Biochemist: The target is nitrogen regulatory protein P-II from Rhodospirillales, and the binder is an antibody Fv, numbered sequentially along each chain.

Target: METHRRKRVEIVVERARAPTILGRIRELGATGYTLIPDVSGQGHRGMMGGGEVFDTYRTVMILVIAHEDLARTLLAEIHALLENYTGIVYLSDVEVVRADHF

Starting design: VH: EVQLQQSGVELVRAGSSVKMSCKASGYTVTDYVMNWVKQRPGQGLEWIGYNFPEFGLLTYNEKFKGKTTLTVDKSSNTAYMQLRSLTSEDSAVYFCARDDGGNGDEALVYWGQGTTLTVSS VL: DIQMTQIPSSLSASLGDRVSISCRASQDVSNNLNWYQQKPDGTIKLLIYFSKYLQSGVPSRFSGSGSGTDYSLTISNLEQEDIATYFCQQDFGEPKTFGGGTKLEIK

Computed backbone of the complex, before any changes:
Amino acid sequence: METHRRKRVEIVVERARAPTILGRIRELGATGYTLIPDVSGQGHRGMMGGGEVFDTYRTVMILVIAHEDLARTLLAEIHALLENYTGIVYLSDVEVVRADHF
Amino acid sequence: EVQLQQSGVELVRAGSSVKMSCKASGYTVTDYVMNWVKQRPGQGLEWIGYNFPEFGLLTYNEKFKGKTTLTVDKSSNTAYMQLRSLTSEDSAVYFCARDDGGNGDEALVYWGQGTTLTVSS
Amino acid sequence: DIQMTQIPSSLSASLGDRVSISCRASQDVSNNLNWYQQKPDGTIKLLIYFSKYLQSGVPSRFSGSGSGTDYSLTISNLEQEDIATYFCQQDFGEPKTFGGGTKLEIK
Repeated sequence: METHRRKRVEIVVERARAPTILGRIRELGATGYTLIPDVSGQGHRGMMGGGEVFDTYRTVMILVIAHEDLARTLLAEIHALLENYTGIVYLSDVEVVRADHF
Repeated sequence: EVQLQQSGVELVRAGSSVKMSCKASGYTVTDYVMNWVKQRPGQGLEWIGYNFPEFGLLTYNEKFKGKTTLTVDKSSNTAYMQLRSLTSEDSAVYFCARDDGGNGDEALVYWGQGTTLTVSS
Repeated sequence: DIQMTQIPSSLSASLGDRVSISCRASQDVSNNLNWYQQKPDGTIKLLIYFSKYLQSGVPSRFSGSGSGTDYSLTISNLEQEDIATYFCQQDFGEPKTFGGGTKLEIK
């Protein structure tokens, strides 16, 4: 099976920020995304998002698969957007089967 | 220029439903987050929820779940809010408001003029 | 929900005065704090976003400051057109919540 290398941009952020993040990734040229609602985690202000124990946080994960140059741009731009918010953005390496989709 | 034109004064009976409109001009209504805000006479502002149709995001303040339905019609470039099972506590001015979405803030930049709802028994 | 406490609830001042309105959040909102003006005819506009940035078209006599849980709006050189009700609003968490408002009058 033939595969192709891409980057996956992973964004974990308060739900309140999702519209801003999604709007920005569209503006930067991302053509697709995956939104995972109600993600849980642990951070400085208690656990991040999800579950019944978190105060005002709801946490979501946004995933974008892109070529390296776009992925690096997304990383930098989303990091800047998260300057004053609770959230993280990072990259991982992935292999995809359908090069035309990604 | 961006403008939000809301439907006019509504006088409705308790127990019925009402659907009010917010017609957008100067942009495509599906491209930005549309918020709705309630103001009762002599009281502050309450956020009802938002719709961001391009990404399928729809969020309600828990206080308004079951009471409200937010929809958007792209062909008429109009957002709608429906309130059901009306009571006197629903008598208020209702605003639609759009954030700017693209610069890392979520402040409500553009506001409609408000729709005054009066619920009669 | 994040509670927003706004003080004072009403304010009477003279033309040319400098006034300040206080807004306290029940938890740290990390500068995700906006200020709105509602004119007597009911129209609302944004004044300040992200605690301190002046919205386009808003006079520079308006300024915002604060951090964490404590924020303020300052109006310098008060003018007739500043007669309005002012609201703070946090958008750090959901639901978005507003302060109770400050009604400003000119005596």

How does the antibody sit?

Structural biologist: It has no dependable placement on the target. All structures and outcomes here are computed, with no experimental check. Each variant is compared with the template, the best design so far.

Biochemist: What happens with heavy-chain Phe52 to Tyr and Phe55 to Trp, plus light-chain Phe92 to Tyr?

Structural biologist: Computed binding goes down. These larger aromatics in CDR-H2 and CDR-L3 leave the placement uncertain, so contacts cannot say why.

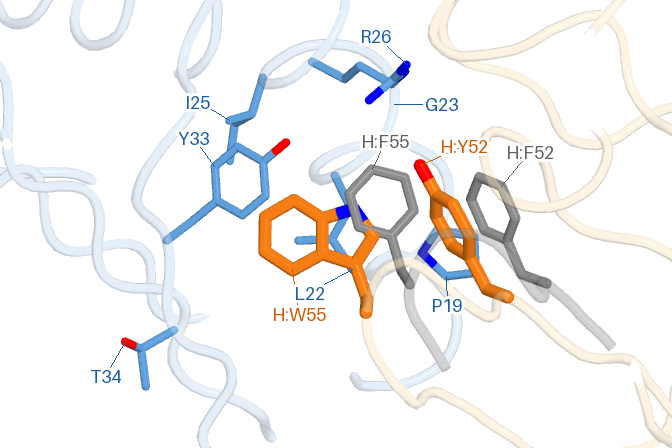
Heavy-chain Phe52 to Tyr and Phe55 to Trp near target Pro19, Leu22, Arg26 and Tyr33, with old side chains gray, new ones orange and target residues blue. Each close-up shows one of several predicted models, with close polar atoms joined by dashes; only those that persist from model to model count as bonds in the text.

Biochemist: Heavy-chain Asp31 to Glu?

Structural biologist: Computed binding holds steady. This CDR-H1 side chain lengthens but keeps its charge, and the antibody remains unsettled.

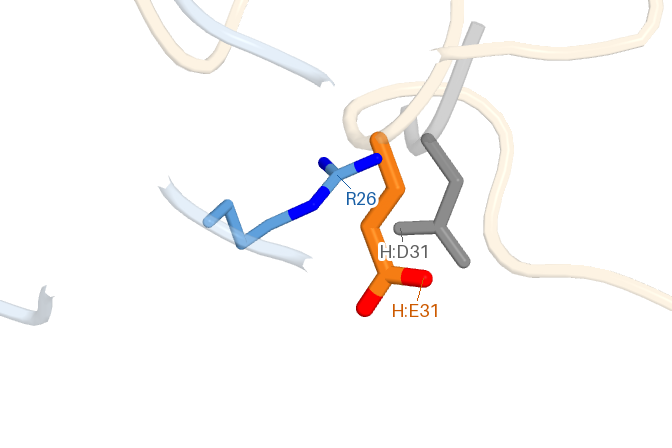
Heavy-chain Asp31 to Glu, with target Arg26.

Biochemist: How about heavy-chain Gly102 to Ala and Glu106 to Leu, with light-chain Phe92 to Ala?

Structural biologist: The modelled interaction is about as strong as before. Changing both CDR3 loops this way produces no reliable pose to interpret.

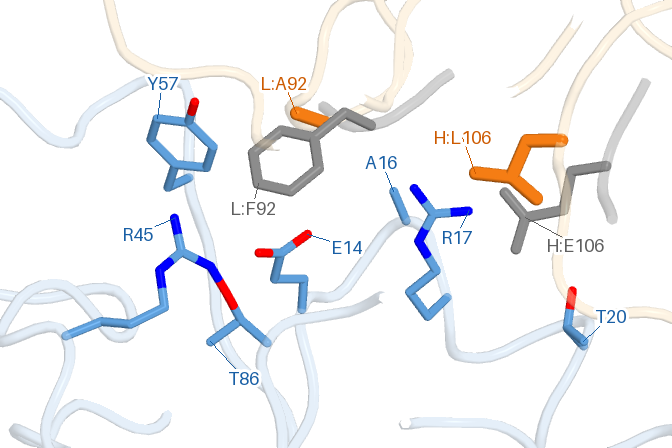
Heavy-chain Glu106 to Leu and light-chain Phe92 to Ala, with target Arg17, Thr20 and Tyr57.

Biochemist: Heavy-chain Phe52 to Asp?

Structural biologist: The modelled interaction gets weaker. Trading a ring for a charge may remove useful nonpolar surface, though neither placement is trustworthy.

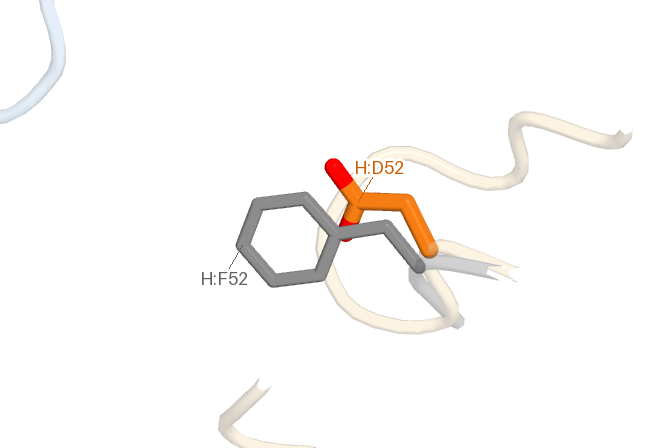
Heavy-chain Phe52 to Asp, with the old binder laid onto the new pose and no target residue close enough to draw.

Biochemist: And heavy-chain Phe55 to Trp alone?

Structural biologist: Computed binding drops. The bigger ring may fit less well, but there is no firm pose to confirm that.

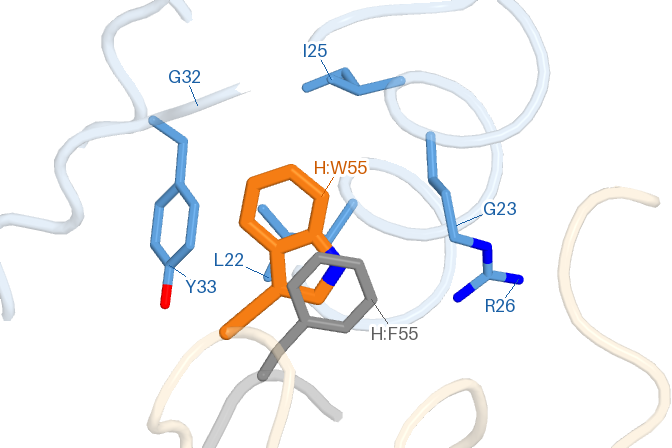
Heavy-chain Phe55 to Trp, with target Leu22, Gly23, Arg26 and Tyr33.

Biochemist: Heavy-chain Asp31 to Ser?

Structural biologist: Computed binding goes up, and this becomes the template. A credible pose emerges, with a backbone hydrogen bond between Ser31 and target Arg26. Since Glu made no difference, a small, uncharged side chain may help this loop settle.

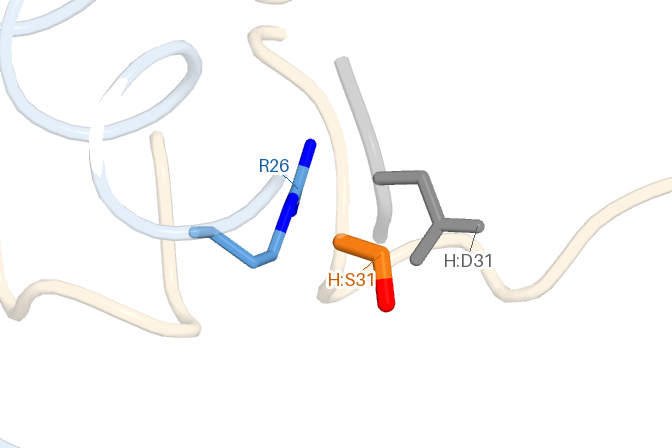
Heavy-chain Asp31 to Ser, with target Arg26.

Biochemist: What about heavy-chain Gly102 to Pro?

Structural biologist: The modelled interaction gets stronger, so Pro102 carries forward. The glycine's backbone hydrogen bond to target Arg24 gives way to packing against Gly23, Arg24 and Glu27, on a helix. Heavy-chain Glu54 and Phe55 also gain contact with target Arg26. Proline probably stiffens CDR-H3 while supplying a compact nonpolar surface.

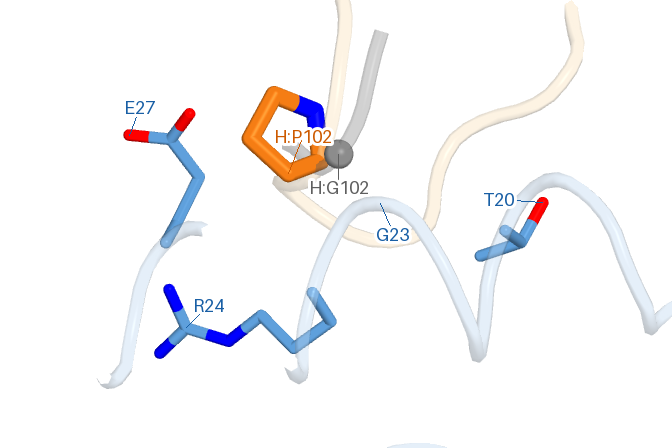
Heavy-chain Gly102 to Pro, with target Thr20, Gly23, Arg24 and Glu27.

Biochemist: Heavy-chain Phe52 to Trp with light-chain Asn32 to Leu?

Structural biologist: Computed binding falls sharply. In the template, Phe52 rests on target Pro19 and Asn32 on target Tyr85; now the whole pose is uncertain. Tryptophan may crowd the helix, but either mutation could be responsible.

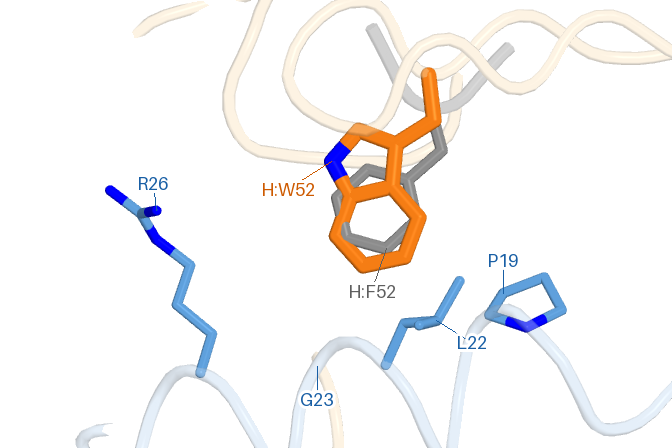
Heavy-chain Phe52 to Trp, with target Pro19, Leu22, Gly23 and Arg26.

Biochemist: Light-chain Asn32 to Phe?

Structural biologist: Computed binding hardly moves. The CDR-L1 ring keeps the contact with target Tyr85 and also reaches Arg17, yet that extra contact does not earn it a place in the template.

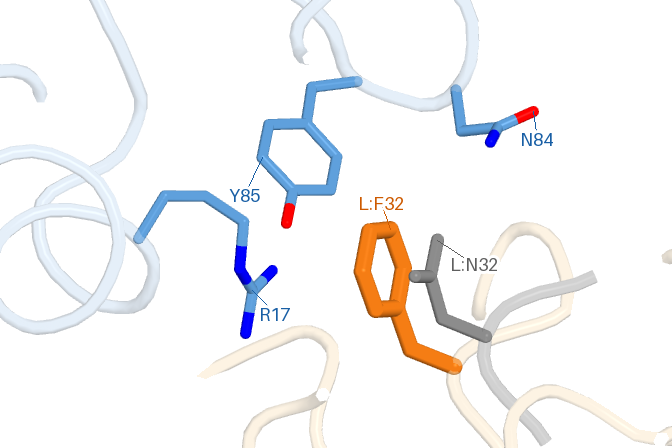
Light-chain Asn32 to Phe, with target Arg17, Asn84 and Tyr85.

Biochemist: And that same mutation alongside light-chain Asp91 to Thr and heavy-chain Phe52 to Tyr?

Structural biologist: The modelled interaction strengthens, and all three enter the template. Tyr52 still lies on target Pro19, Thr91 retains the backbone hydrogen bond to Arg17, and Phe32 meets Arg17 and Tyr85. Heavy-chain Pro102 additionally reaches target Thr20. Phe32 alone was neutral, so the gain presumably involves one or both partners.

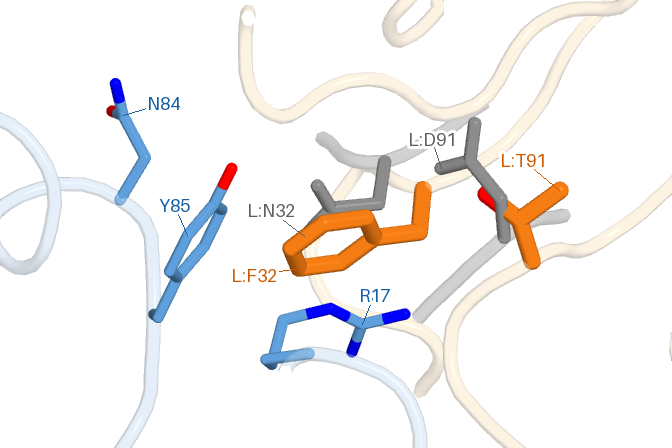
Light-chain Asn32 to Phe and Asp91 to Thr, with target Arg17, Asn84 and Tyr85.

Biochemist: Light-chain Phe32 to Tyr?

Structural biologist: The modelled interaction is essentially unchanged, so Phe32 stays. Tyrosine holds onto target Tyr85 but loses Arg17, again suggesting that this particular arginine contact adds little.

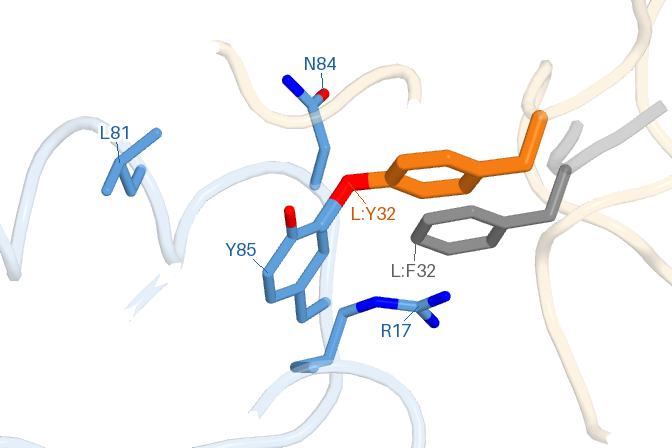
Light-chain Phe32 to Tyr, with target Arg17, Leu81, Asn84 and Tyr85.

Biochemist: Light-chain Phe50 to His, Gly93 to Tyr and Glu94 to Met?

Structural biologist: Computed binding goes down. Position 50 loses its packing on target Asn84, and 93 its faint contact with Ala16. Met94 still touches Ala16 but cannot form glutamate's salt bridge with Arg15. Heavy-chain Phe55 also leaves target Gly23. The lost charge pair is a plausible cause, though not isolated.

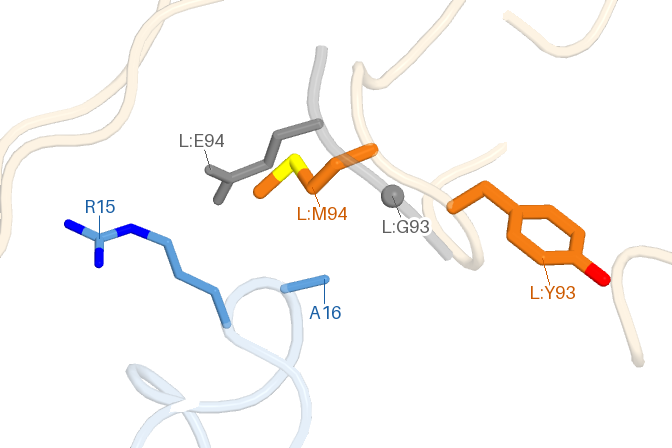
Light-chain Gly93 to Tyr and Glu94 to Met, with target Arg15 and Ala16.

Biochemist: Heavy-chain Tyr50 to Ser and Phe55 to Asn, plus light-chain Glu94 to Arg?

Structural biologist: The modelled interaction gets far weaker, and no dependable pose survives. Tyr50 had covered target Pro19, while Phe55 lay against Leu22, Gly23, Arg26 and Tyr33. Small polar residues probably cannot replace those rings, and Arg94 would bring a like charge toward target Arg15. Their separate costs are unknown.

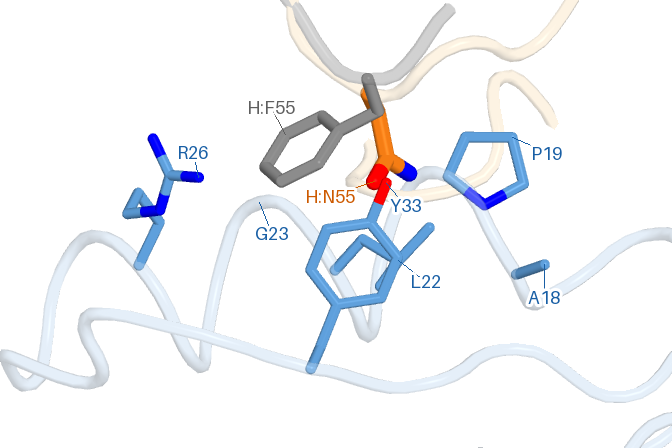
Heavy-chain Phe55 to Asn, with the variant laid onto the earlier design's pose, near target Leu22, Gly23, Arg26 and Tyr33.

Biochemist: Light-chain Phe32 to Asp and Phe92 to Gln?

Structural biologist: Computed binding plunges, and the placement becomes unreliable. Phe32 had packed against target Arg17 and Tyr85; Phe92 had touched Tyr57 and made a backbone hydrogen bond with Arg17. Replacing both rings with polar groups may strip away too much packing at once.

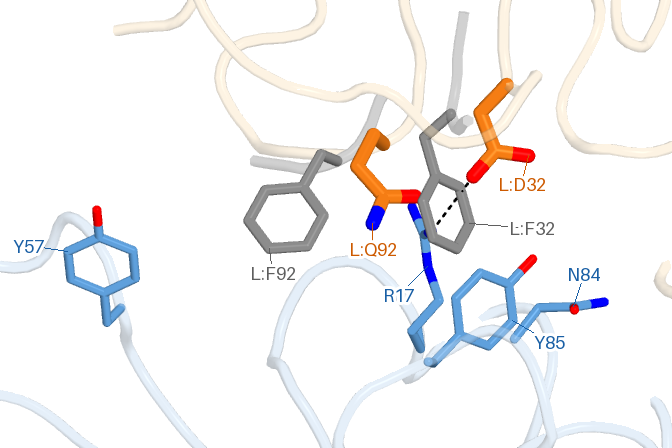
Light-chain Phe32 to Asp and Phe92 to Gln, with target Arg17, Tyr57 and Tyr85.

Biochemist: Heavy-chain Pro102 to Leu?

Structural biologist: The modelled interaction weakens. Proline touches target Thr20, Gly23, Arg24 and Glu27, whereas leucine keeps only Glu27. Proline's shape and backbone restraint seem to matter more than hydrophobicity alone.

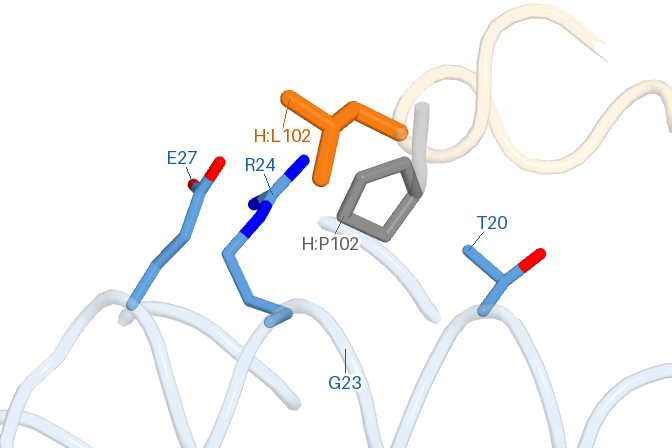
Heavy-chain Pro102 to Leu, with target Thr20, Gly23, Arg24 and Glu27.

Biochemist: Heavy-chain Asp105 to Pro with light-chain Pro95 to Val?

Structural biologist: Computed binding rises, making this the template. Neither position steadily touches the target, before or after, so the mutations may act by reshaping the CDR3 loops. Heavy-chain Thr59 and Asn103 gain hydrogen bonds to target Arg15 and Glu27, respectively. Light-chain Glu94 shifts its packing from target Ala16 to Arg15, while light-chain Phe50 leaves Asn84.

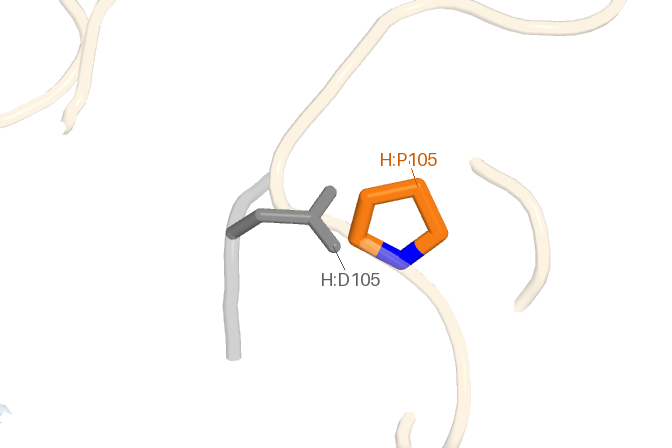
Heavy-chain Asp105 to Pro, with no target residue close enough to draw.

Biochemist: Heavy-chain Gly104 to Thr, with light-chain Tyr53 to Lys and Gly93 to Thr?

Structural biologist: Computed binding stays about level, so the template stands. Positions 104 and 53 still make no lasting contact, and Thr93 grazes target Ala16, where glycine also brushed Arg17. Heavy-chain Leu57 and Pro105 and light-chain Phe50 gain packing on target Leu35, Thr20 and Asn84, respectively. Heavy-chain Glu54 and Phe55 lose packing on target Arg26, and Phe55 on Gly23 too, perhaps cancelling the gains.

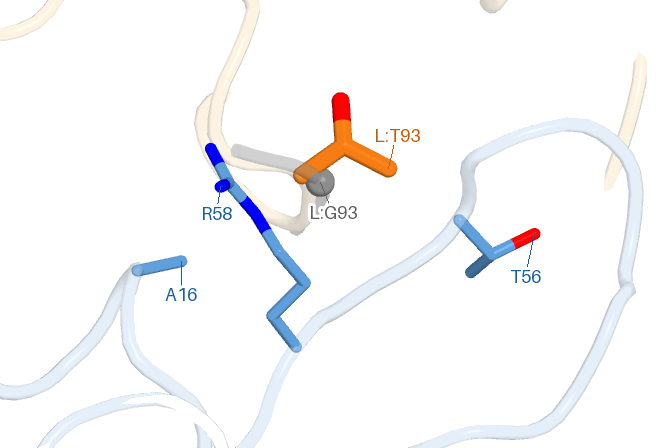
Light-chain Gly93 to Thr, with target Ala16, Thr56 and Arg58.

Biochemist: Which design comes out best overall?

Structural biologist: The one carrying heavy-chain Ser31, Tyr52, Pro102 and Pro105, with light-chain Phe32, Thr91 and Val95. Its computed binding is far above the start's, though the interface is predicted with only moderate confidence.

Final design: VH: EVQLQQSGVELVRAGSSVKMSCKASGYTVTSYVMNWVKQRPGQGLEWIGYNYPEFGLLTYNEKFKGKTTLTVDKSSNTAYMQLRSLTSEDSAVYFCARDDGPNGPEALVYWGQGTTLTVSS VL: DIQMTQIPSSLSASLGDRVSISCRASQDVSNFLNWYQQKPDGTIKLLIYFSKYLQSGVPSRFSGSGSGTDYSLTISNLEQEDIATYFCQQTFGEVKTFGGGTKLEIK

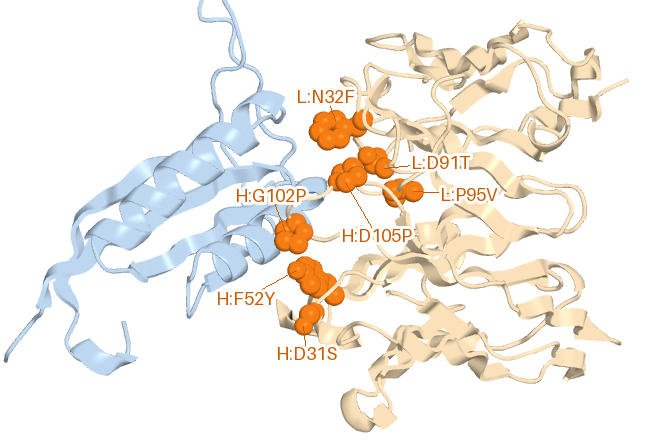
The whole final complex, with the target pale blue, the binder pale orange and side chains that differ from the start as orange spheres.

Biochemist: So what does this target want from a binder?

Structural biologist: The predictions favor nonpolar cover along the target helix from Pro19 to Glu27. Heavy-chain Tyr50, Tyr52 and Leu57 gather on Pro19, Phe55 spans Leu22, Gly23, Arg26 and Tyr33, and compact Pro102 fits against Gly23, Arg24 and Glu27.

The target's arginines take acidic partners: Arg15 pairs with light-chain Glu94, Arg17 with heavy-chain Glu106, and Arg26 with heavy-chain Glu54. Heavy-chain Asn103 hydrogen-bonds to target Arg24 and Glu27. Backbone hydrogen bonds link heavy-chain Ser31 to Arg26, and light-chain Thr91 and Phe92 to Arg17, so acids are not needed everywhere. Light-chain Phe32 covers target Tyr85, with Tyr doing about as well.

The predictions argue against Asp at heavy-chain 52, Trp at 55 and Leu at 102. From combined mutations only, they also caution against Trp at heavy-chain 52, replacing interface rings with polar side chains, and removing or reversing the charge of light-chain Glu94.